The starting design is a 93-residue helical minibinder that rests mainly its second and third helices against its target, a DUF7793 domain-containing protein from Hymenobacteraceae.

Target sequence: MSTFPNSDKDSFLETPYVTMFVREGIYQATFKPLETLDLDIAVATVQDRLNFFKNIAYPCLFDITQVKHTTKEARDYMANEGNQLVLASAMIVSSPMLKMMANFYIMVNKPKNPTRLFTDRESGLDWLRSFRKTI

Starting binder sequence: MTLEELKERVRTATLEEMKDIGFDAYSVLEDIVERSKNPDAMLAIIERYFNAITGVLKLRERGYSEEELRELLAETFEELIAEVREQQAREGQ

Here is the predicted structure of the unmutated complex.
Amino acid sequence: MSTFPNSDKDSFLETPYVTMFVREGIYQATFKPLETLDLDIAVATVQDRLNFFKNIAYPCLFDITQVKHTTKEARDYMANEGNQLVLASAMIVSSPMLKMMANFYIMVNKPKNPTRLFTDRESGLDWLRSFRKTI
Amino acid sequence: MTLEELKERVRTATLEEMKDIGFDAYSVLEDIVERSKNPDAMLAIIERYFNAITGVLKLRERGYSEEELRELLAETFEELIAEVREQQAREGQ
Repeated sequence: MSTFPNSDKDSFLETPYVTMFVREGIYQATFKPLETLDLDIAVATVQDRLNFFKNIAYPCLFDITQVKHTTKEARDYMANEGNQLVLASAMIVSSPMLKMMANFYIMVNKPKNPTRLFTDRESGLDWLRSFRKTI
Repeated sequence: MTLEELKERVRTATLEEMKDIGFDAYSVLEDIVERSKNPDAMLAIIERYFNAITGVLKLRERGYSEEELRELLAETFEELIAEVREQQAREGQ
């Protein structure tokens, strides 16, 4: 039976902007309702994630279904500095239009880590399972 | 941002700049769908053109230049805007 790396025994962290945990070797973050995810929030959240990871890389699920807008600076930060220790990204969105806009961004930006959009959490988790590292 | 502002940005944007234009346009297009007398028809227009945009980007893998891709994307966005406006006019808005 394989085990998956976990820096803090399935620990949980809640910040003013996001809840996060690792389960079965997959990092999951759910953003709270935000009118705008700006650079300050992006920097703080990435810092919290990196401290939470303790130098272990994970496939990551990011549930942004409750985020209305993002700034260009936040998007650029997340795609560059915010990509540390991310093995793959599953982005959960609730709007068909937002999915189309985000897919367009991804196709132009061509992120170095595998990145896909989903409208349901379970499909995102299923896709991420192939990126897990075993102990 | 308005549809006219979106049209103007698309005309002059580089391919890299276009990745952000979709996000900037998101609230305008979503509001148009929500206020539409026929939101399913309006959303179908938007979906059709974003599917076309995806197809244009796949041409990169077939050796199309960035300028060729930019021109095709700009045309596709302009057609989207024109059809959204035509649908609004059909609805009397």

On binder helix 2, Lys19, Phe23 and Tyr26 lie along a largely hydrophobic helical stretch of the target, from Met97 to Val108, while binder Asp20 forms salt bridges with target Lys72 and Arg75. Binder helix 3 covers the same stretch, and helix 4 reaches target Phe104. All structures and binding effects here are computed, not measured. Each step mutates the parent sequence, meaning the best design so far.

## Step 1: Val33→Leu

Val33→Leu lengthens a side chain on binder helix 2 that only grazes target Met97. In the computational screen, this mutation is predicted to weaken binding. No reliable bound arrangement emerges, so contacts cannot explain the loss. The parent sequence stays.

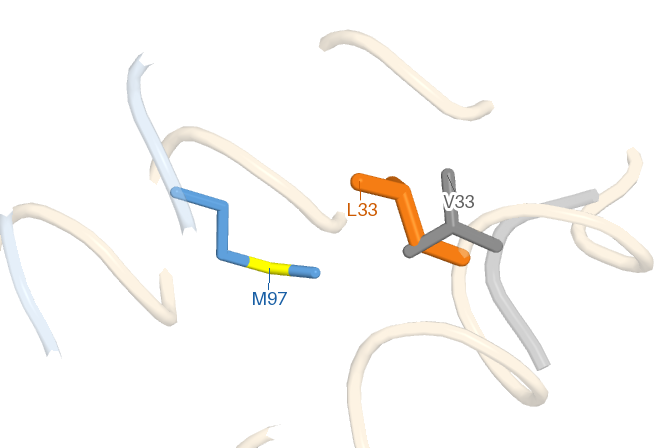
Binder Val33→Leu beside target Met97, with the old side chain gray, the new one orange and the target residue blue. In every panel, a dashed line is a polar contact in that particular model; the text counts only contacts that most of the models share.

## Step 2: Positions 19, 57 and 73

This step combines Lys19→Gly, Leu57→Ile and Leu73→Lys. Binder Lys19 touches target Tyr105 and Val108 and hydrogen-bonds to Asn109. Binder Leu57, on helix 3, meets target Phe104, Met107 and Val108, and binder Leu73, on helix 4, meets that same phenylalanine.

Binding-wise, the variant is predicted to be about unchanged, and it is not kept. Gly19 makes only glancing contact, Ile57 retains target Phe104 and Met107, and Lys73 has no steady partner. New contacts may offset the losses: binder Ile46 reaches target Met97, and binder Glu61 pairs with target Lys110.

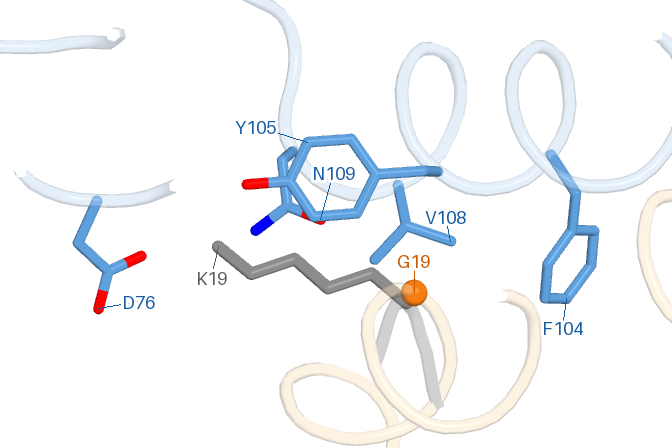
Binder Lys19→Gly with target Asp76, Phe104, Tyr105, Val108 and Asn109.

## Step 3: Positions 20, 27 and 60

Asp20→His, Ser27→Arg and Arg60→Gln come together. Binder Asp20 pairs with target Lys72 and Arg75, binder Ser27 brushes target His69, and binder Arg60 hydrogen-bonds to the backbone of target Met107.

The set is a predicted loss for binding and is dropped. There is no dependable complex to inspect. Removing an acid and adding an arginine along a helix that faces basic target residues may be unfavorable, but no single mutation can be blamed.

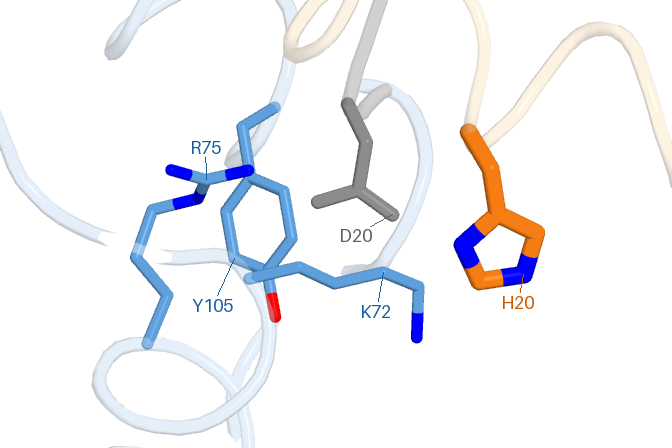
Binder Asp20→His with target Lys72, Arg75 and Tyr105.

## Step 4: Tyr26→Leu

Tyr26→Leu replaces a ring on binder helix 2 that lies against target Met97, Leu98 and Met101. The screen predicts essentially unchanged binding, so the parent sequence stands. Leu26 keeps target Met97 and Leu98 but loses Met101, suggesting that a smaller hydrophobic side chain serves about as well here.

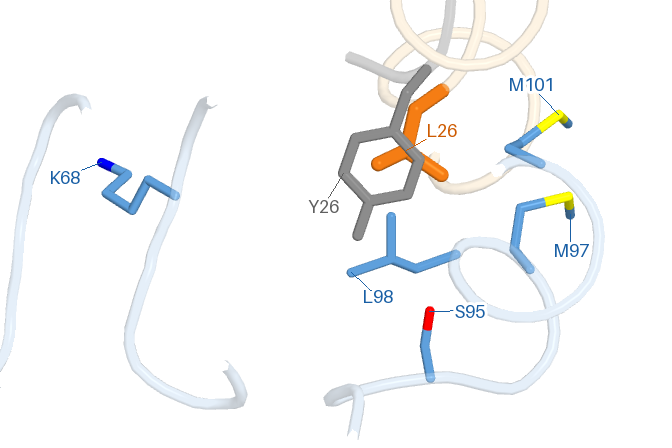
Binder Tyr26→Leu with target residues including Met97, Leu98 and Met101.

## Step 5: Positions 26, 30 and 33

Tyr26→Leu and Val33→Leu return, joined by Glu30→Ser, on successive turns of binder helix 2. Tyr26 touches target Met97, Leu98 and Met101, while the other two old side chains only skim Met97.

Binding-wise, the variant is predicted to be greatly improved, and it becomes the parent sequence. The binder shifts on the target. Leu26 now meets target Met100, Met101 and Phe104, and Leu33 settles against target Met97, which Ser30 only grazes. Binder Phe23 gains target Phe104 and Val108, and binder Ser27 hydrogen-bonds to target His69. In exchange, binder Lys19 loses target Tyr105 and Asn109, and binder Asp20 loses its salt bridge to target Arg75.

Neither leucine helps alone, so a mutation's effect evidently depends on its neighbors. Smaller side chains at 26 and 30 may let the helix reseat in a way that accommodates Leu33.

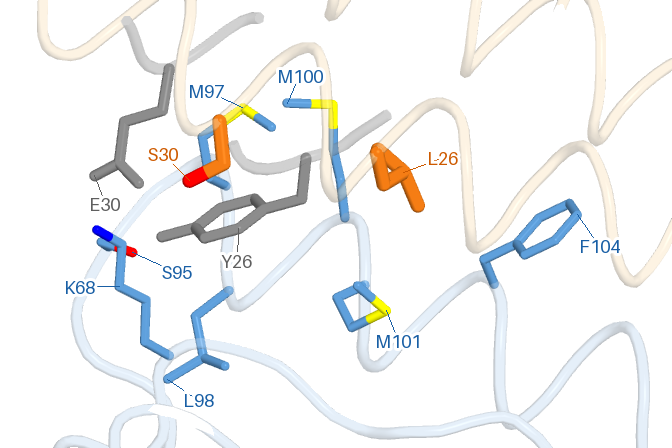
Binder Tyr26→Leu and Glu30→Ser with target residues including Met97, Met100, Met101 and Phe104.

## Step 6: Glu34→Arg

Glu34→Arg reverses the charge of a binder helix 2 residue that forms a salt bridge with Lys68, in a target loop. The mutation is roughly binding-neutral in the model and is not kept. Arg34 puts a like charge near target Lys68, and binder Asp31 also loses its bridge to that lysine. These pairs seem to contribute little, perhaps because water competes for the charges.

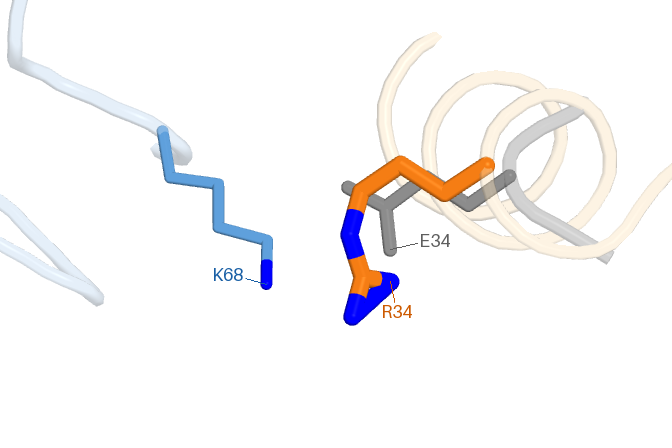
Binder Glu34→Arg beside target Lys68.

## Step 7: Positions 22, 26 and 27

Gly22→Ala, Leu26→Thr and Ser27→Ala all fall on binder helix 2. Gly22 lies just within reach of target Phe104, Leu26 contacts target Met100, Met101 and Phe104, and Ser27 hydrogen-bonds to target His69.

In the screen, the combination is predicted to weaken binding sharply, and it is discarded. The binder cannot be placed with confidence. Threonine brings a short, polar side chain to a hydrophobic patch, and Ala27 lacks serine's hydroxyl. Either could matter, as could the added methyl at 22.

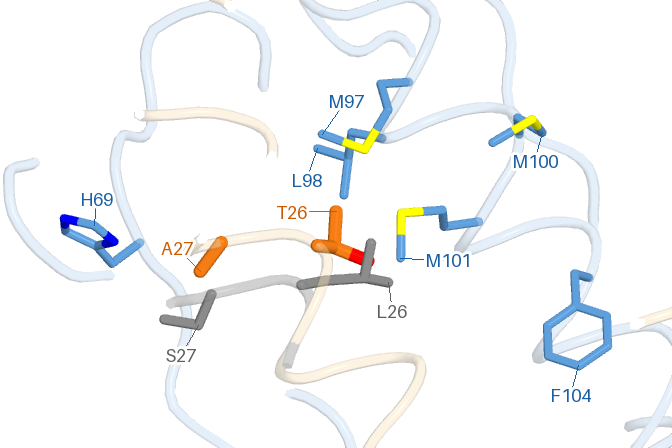
Binder Leu26→Thr and Ser27→Ala with target residues including His69, Met100, Met101 and Phe104.

## Step 8: Leu26→Val

Leu26→Val shortens the binder side chain that meets target Met100, Met101 and Phe104. Binding-wise, the variant is predicted to be severely impaired, so leucine stays. No trustworthy complex results, but hydrophobicity alone appears insufficient. Valine branches closer to the backbone, reaches less far and favors helices less than leucine does.

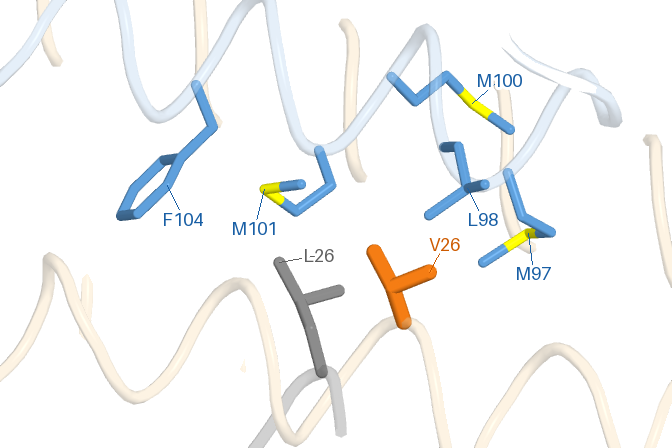
Binder Leu26→Val with target Met97, Leu98, Met100, Met101 and Phe104.

## Step 9: Positions 20, 27 and 30

Asp20→Trp, Ser27→Leu and Ser30→Met put larger, hydrophobic side chains on binder helix 2. The old residues respectively pair with target Lys72, hydrogen-bond to target His69 and brush target Met97.

Together they are a large predicted loss for binding and are not kept. Without a reliable structure, the cause is uncertain. The new side chains cannot reproduce those polar interactions, and their bulk may keep the helix from sitting close.

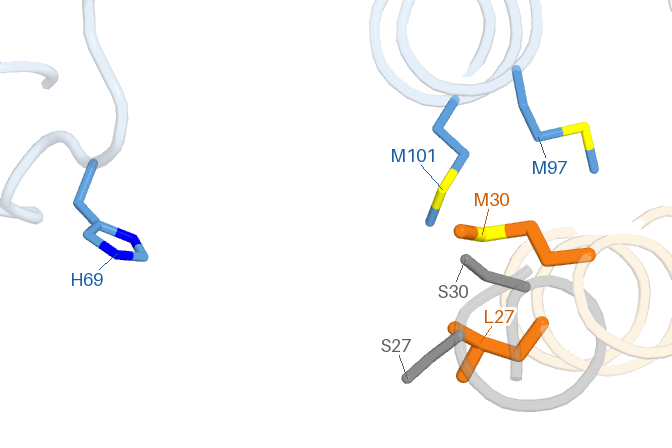
Binder Ser30→Met and Ser27→Leu with target His69, Met97 and Met101.

## Step 10: Phe23→Asp

Phe23→Asp replaces a ring on binder helix 2 that nestles among target Arg75, Phe104, Tyr105 and Val108. The screen predicts much weaker binding, and phenylalanine stays. The model finds no convincing placement. Although aspartate could in principle pair with target Arg75, it probably sacrifices broad packing and puts a charge against mostly nonpolar surface.

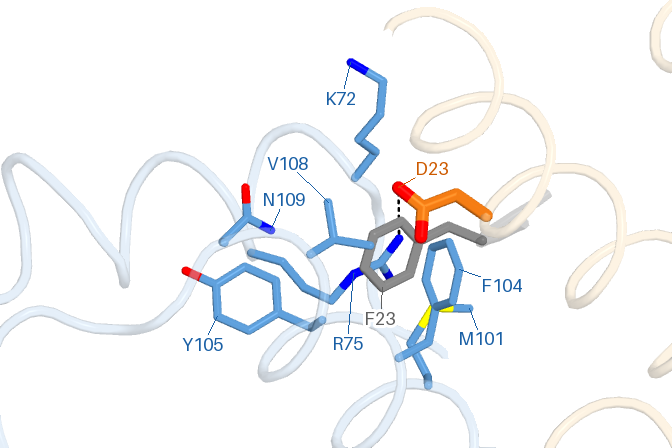
Binder Phe23→Asp with target residues including Arg75, Phe104, Tyr105 and Val108.

## Step 11: Positions 7, 30 and 87

This step makes Lys7→Leu, Ser30→Glu and Gln87→Glu. Binder Lys7, on helix 1, and Gln87, on helix 4, have no steady target contact, while binder Ser30 skims target Met97.

Binding-wise, the variant is predicted to be impaired, and the parent sequence stands. Positions 7 and 87 stay off the interface. Glu30 now presses against target Met97, but binder Leu26 loses target Phe104 and binder Asp31 loses its bridge to target Lys68, although binder Ile53 gains Phe104. This fits the idea that a small residue at 30 helps the helix seat, though the other mutations may contribute.

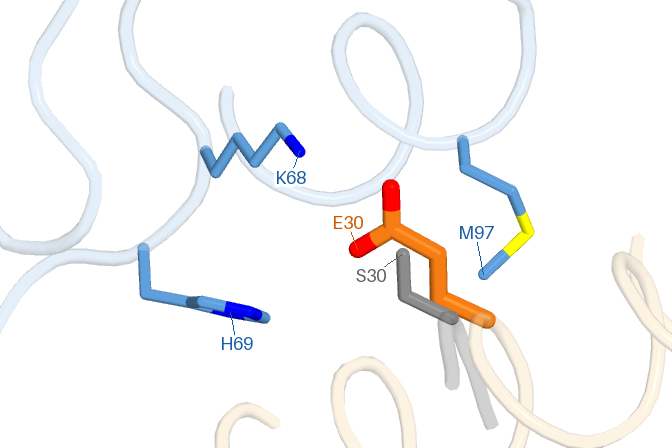
Binder Ser30→Glu with target Lys68, His69 and Met97.

## Step 12: Leu26→Ala

Leu26→Ala leaves only a methyl where the binder contacts target Met100, Met101 and Phe104. The mutation is a large computed loss for binding and is dropped. No dependable bound structure emerges. Because alanine suits helices well, lost reach into the hydrophobic patch is a likelier explanation than helix stability, and it fits valine and threonine too.

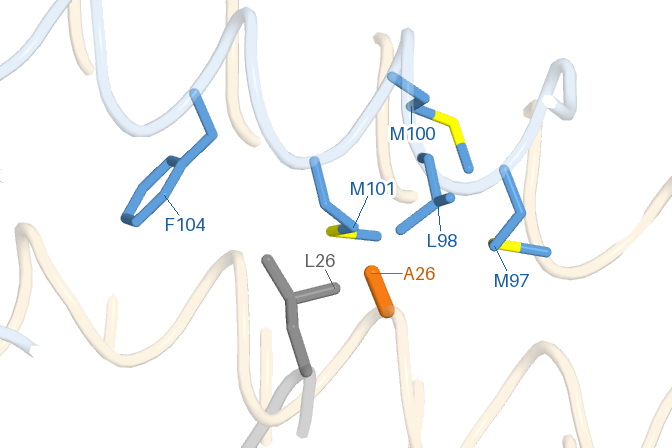
Binder Leu26→Ala with target Met97, Leu98, Met100, Met101 and Phe104.

## Step 13: Phe50→Val

Phe50→Val removes a ring on binder helix 3 that rests against target Phe104. In the screen, it is predicted to weaken binding, so it is not kept. Val50 touches target Met100 instead, binder Leu26 trades target Met100 for Met97, and binder Lys58 loses target Met107. Valine seems too short to replace the contact between the rings.

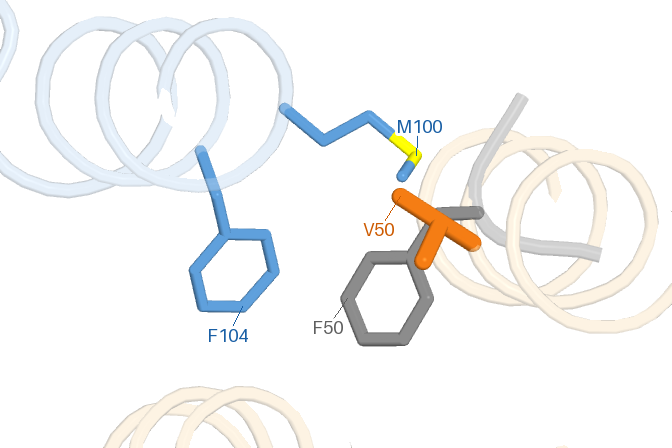
Binder Phe50→Val with target Met100 and Phe104.

## Step 14: Lys19→Tyr

Lys19→Tyr changes a binder helix 2 residue that now leans on target Val108. Binding-wise, the variant is predicted to be improved, and it becomes the parent sequence.

Tyr19 touches the same valine, and the new contacts appear on binder helix 3: Ile53 meets target Phe104, Thr54 meets target Met107, and Arg60 hydrogen-bonds to that methionine's backbone. An uncharged ring may suit this nonpolar spot better than lysine and help the neighboring helix settle.

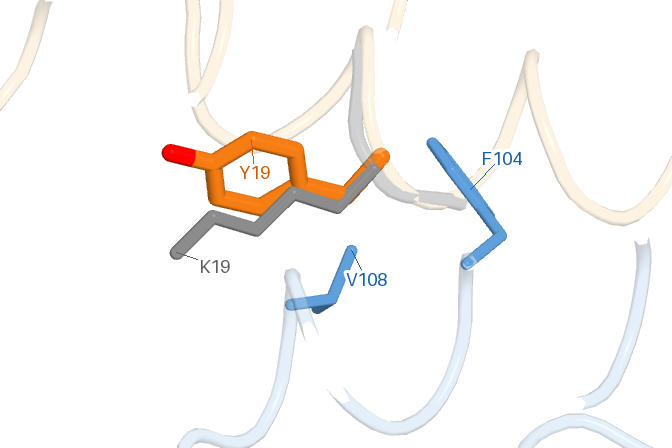
Binder Lys19→Tyr with target Phe104 and Val108.

## Step 15: Positions 19, 27 and 50

Tyr19→Met, Ser27→Thr and Phe50→Ile are made together. Binder Tyr19 touches target Val108, binder Ser27 hydrogen-bonds to target His69, and binder Phe50 spans target Met100 and Phe104.

The set is a large predicted loss for binding and is discarded. Met19 keeps its partner, Thr27 touches the histidine without the hydrogen bond, and Ile50 reaches only target Met100. Binder Ile53 also loses target Phe104, and binder Arg60 loses its backbone hydrogen bond. Step 13 suggests that removing the ring at 50 contributes, but its share is unknown.

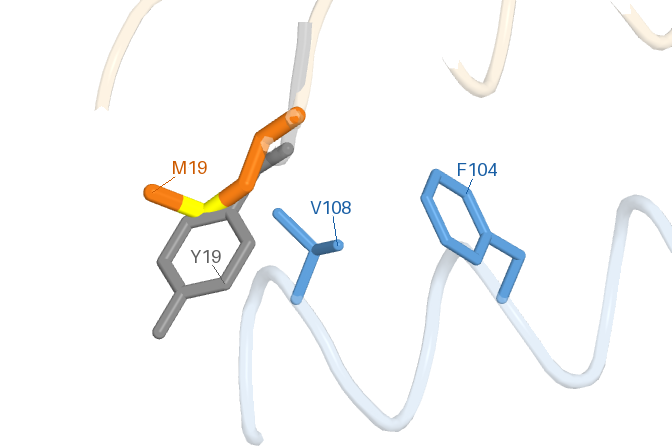
Binder Tyr19→Met with target Phe104 and Val108.

## Step 16: Ile53→Ala

Ile53→Ala trims a binder helix 3 side chain that contacts target Phe104. The screen predicts about the same binding, so the parent sequence stays. Ala53 hardly reaches the ring, and binder Phe50 loses target Met100. However, binder Leu57 gains target Val108, and binder Arg60 hydrogen-bonds to that valine's backbone, which may compensate.

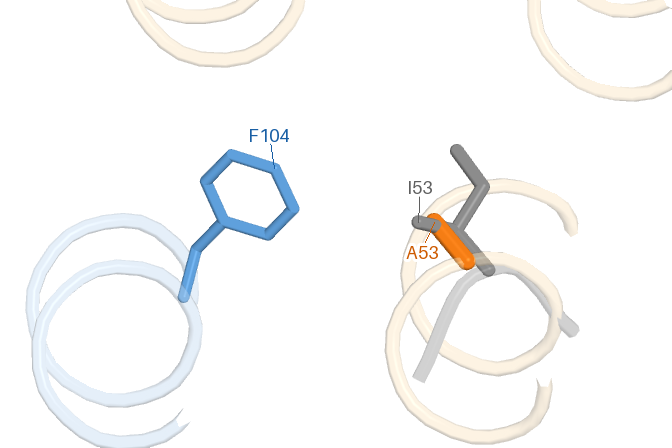
Binder Ile53→Ala beside target Phe104.

## The final design

The best design is the parent sequence from step 14, carrying Lys19→Tyr, Tyr26→Leu, Glu30→Ser and Val33→Leu. It is predicted to bind far better than the start, and its interface is modelled with confidence.

Final binder sequence: MTLEELKERVRTATLEEMYDIGFDALSVLSDILERSKNPDAMLAIIERYFNAITGVLKLRERGYSEEELRELLAETFEELIAEVREQQAREGQ

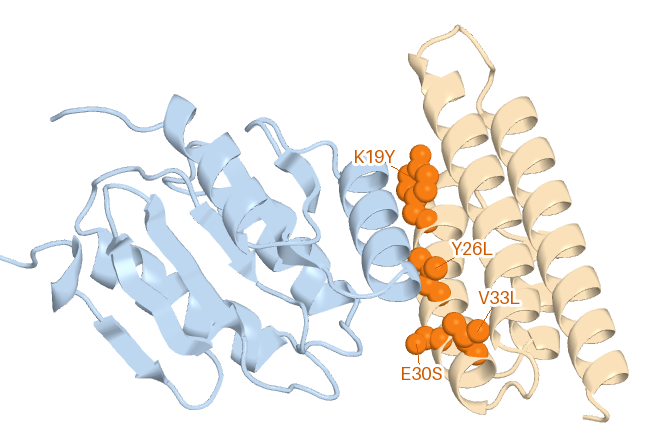
The final complex, with the target pale blue, the binder pale orange and side chains that differ from the start as orange spheres.

## What this target wants

The predictions favor hydrophobic coverage of the target helix bearing Met97, Met100, Met101, Phe104, Met107 and Val108. Three binder positions appear to carry that interface, all converging on target Phe104: an aromatic ring at 23, leucine's reach at 26 and another ring at 50. Tyrosine is favored over lysine at binder position 19. A small serine at 30 and leucine at 33 are favored in combination with Leu26.

Around this core, the predictions support keeping binder Asp20 opposite target Lys72 and binder Ser27 opposite target His69, although neither is tested alone. Binder Glu34 and Ile53 each tolerate the replacement tried. The changes to avoid, by these predictions, are an acid at 23, a shorter side chain at 26, loss of the ring at 50 and, less certainly, added bulk at 20, 27 and 30.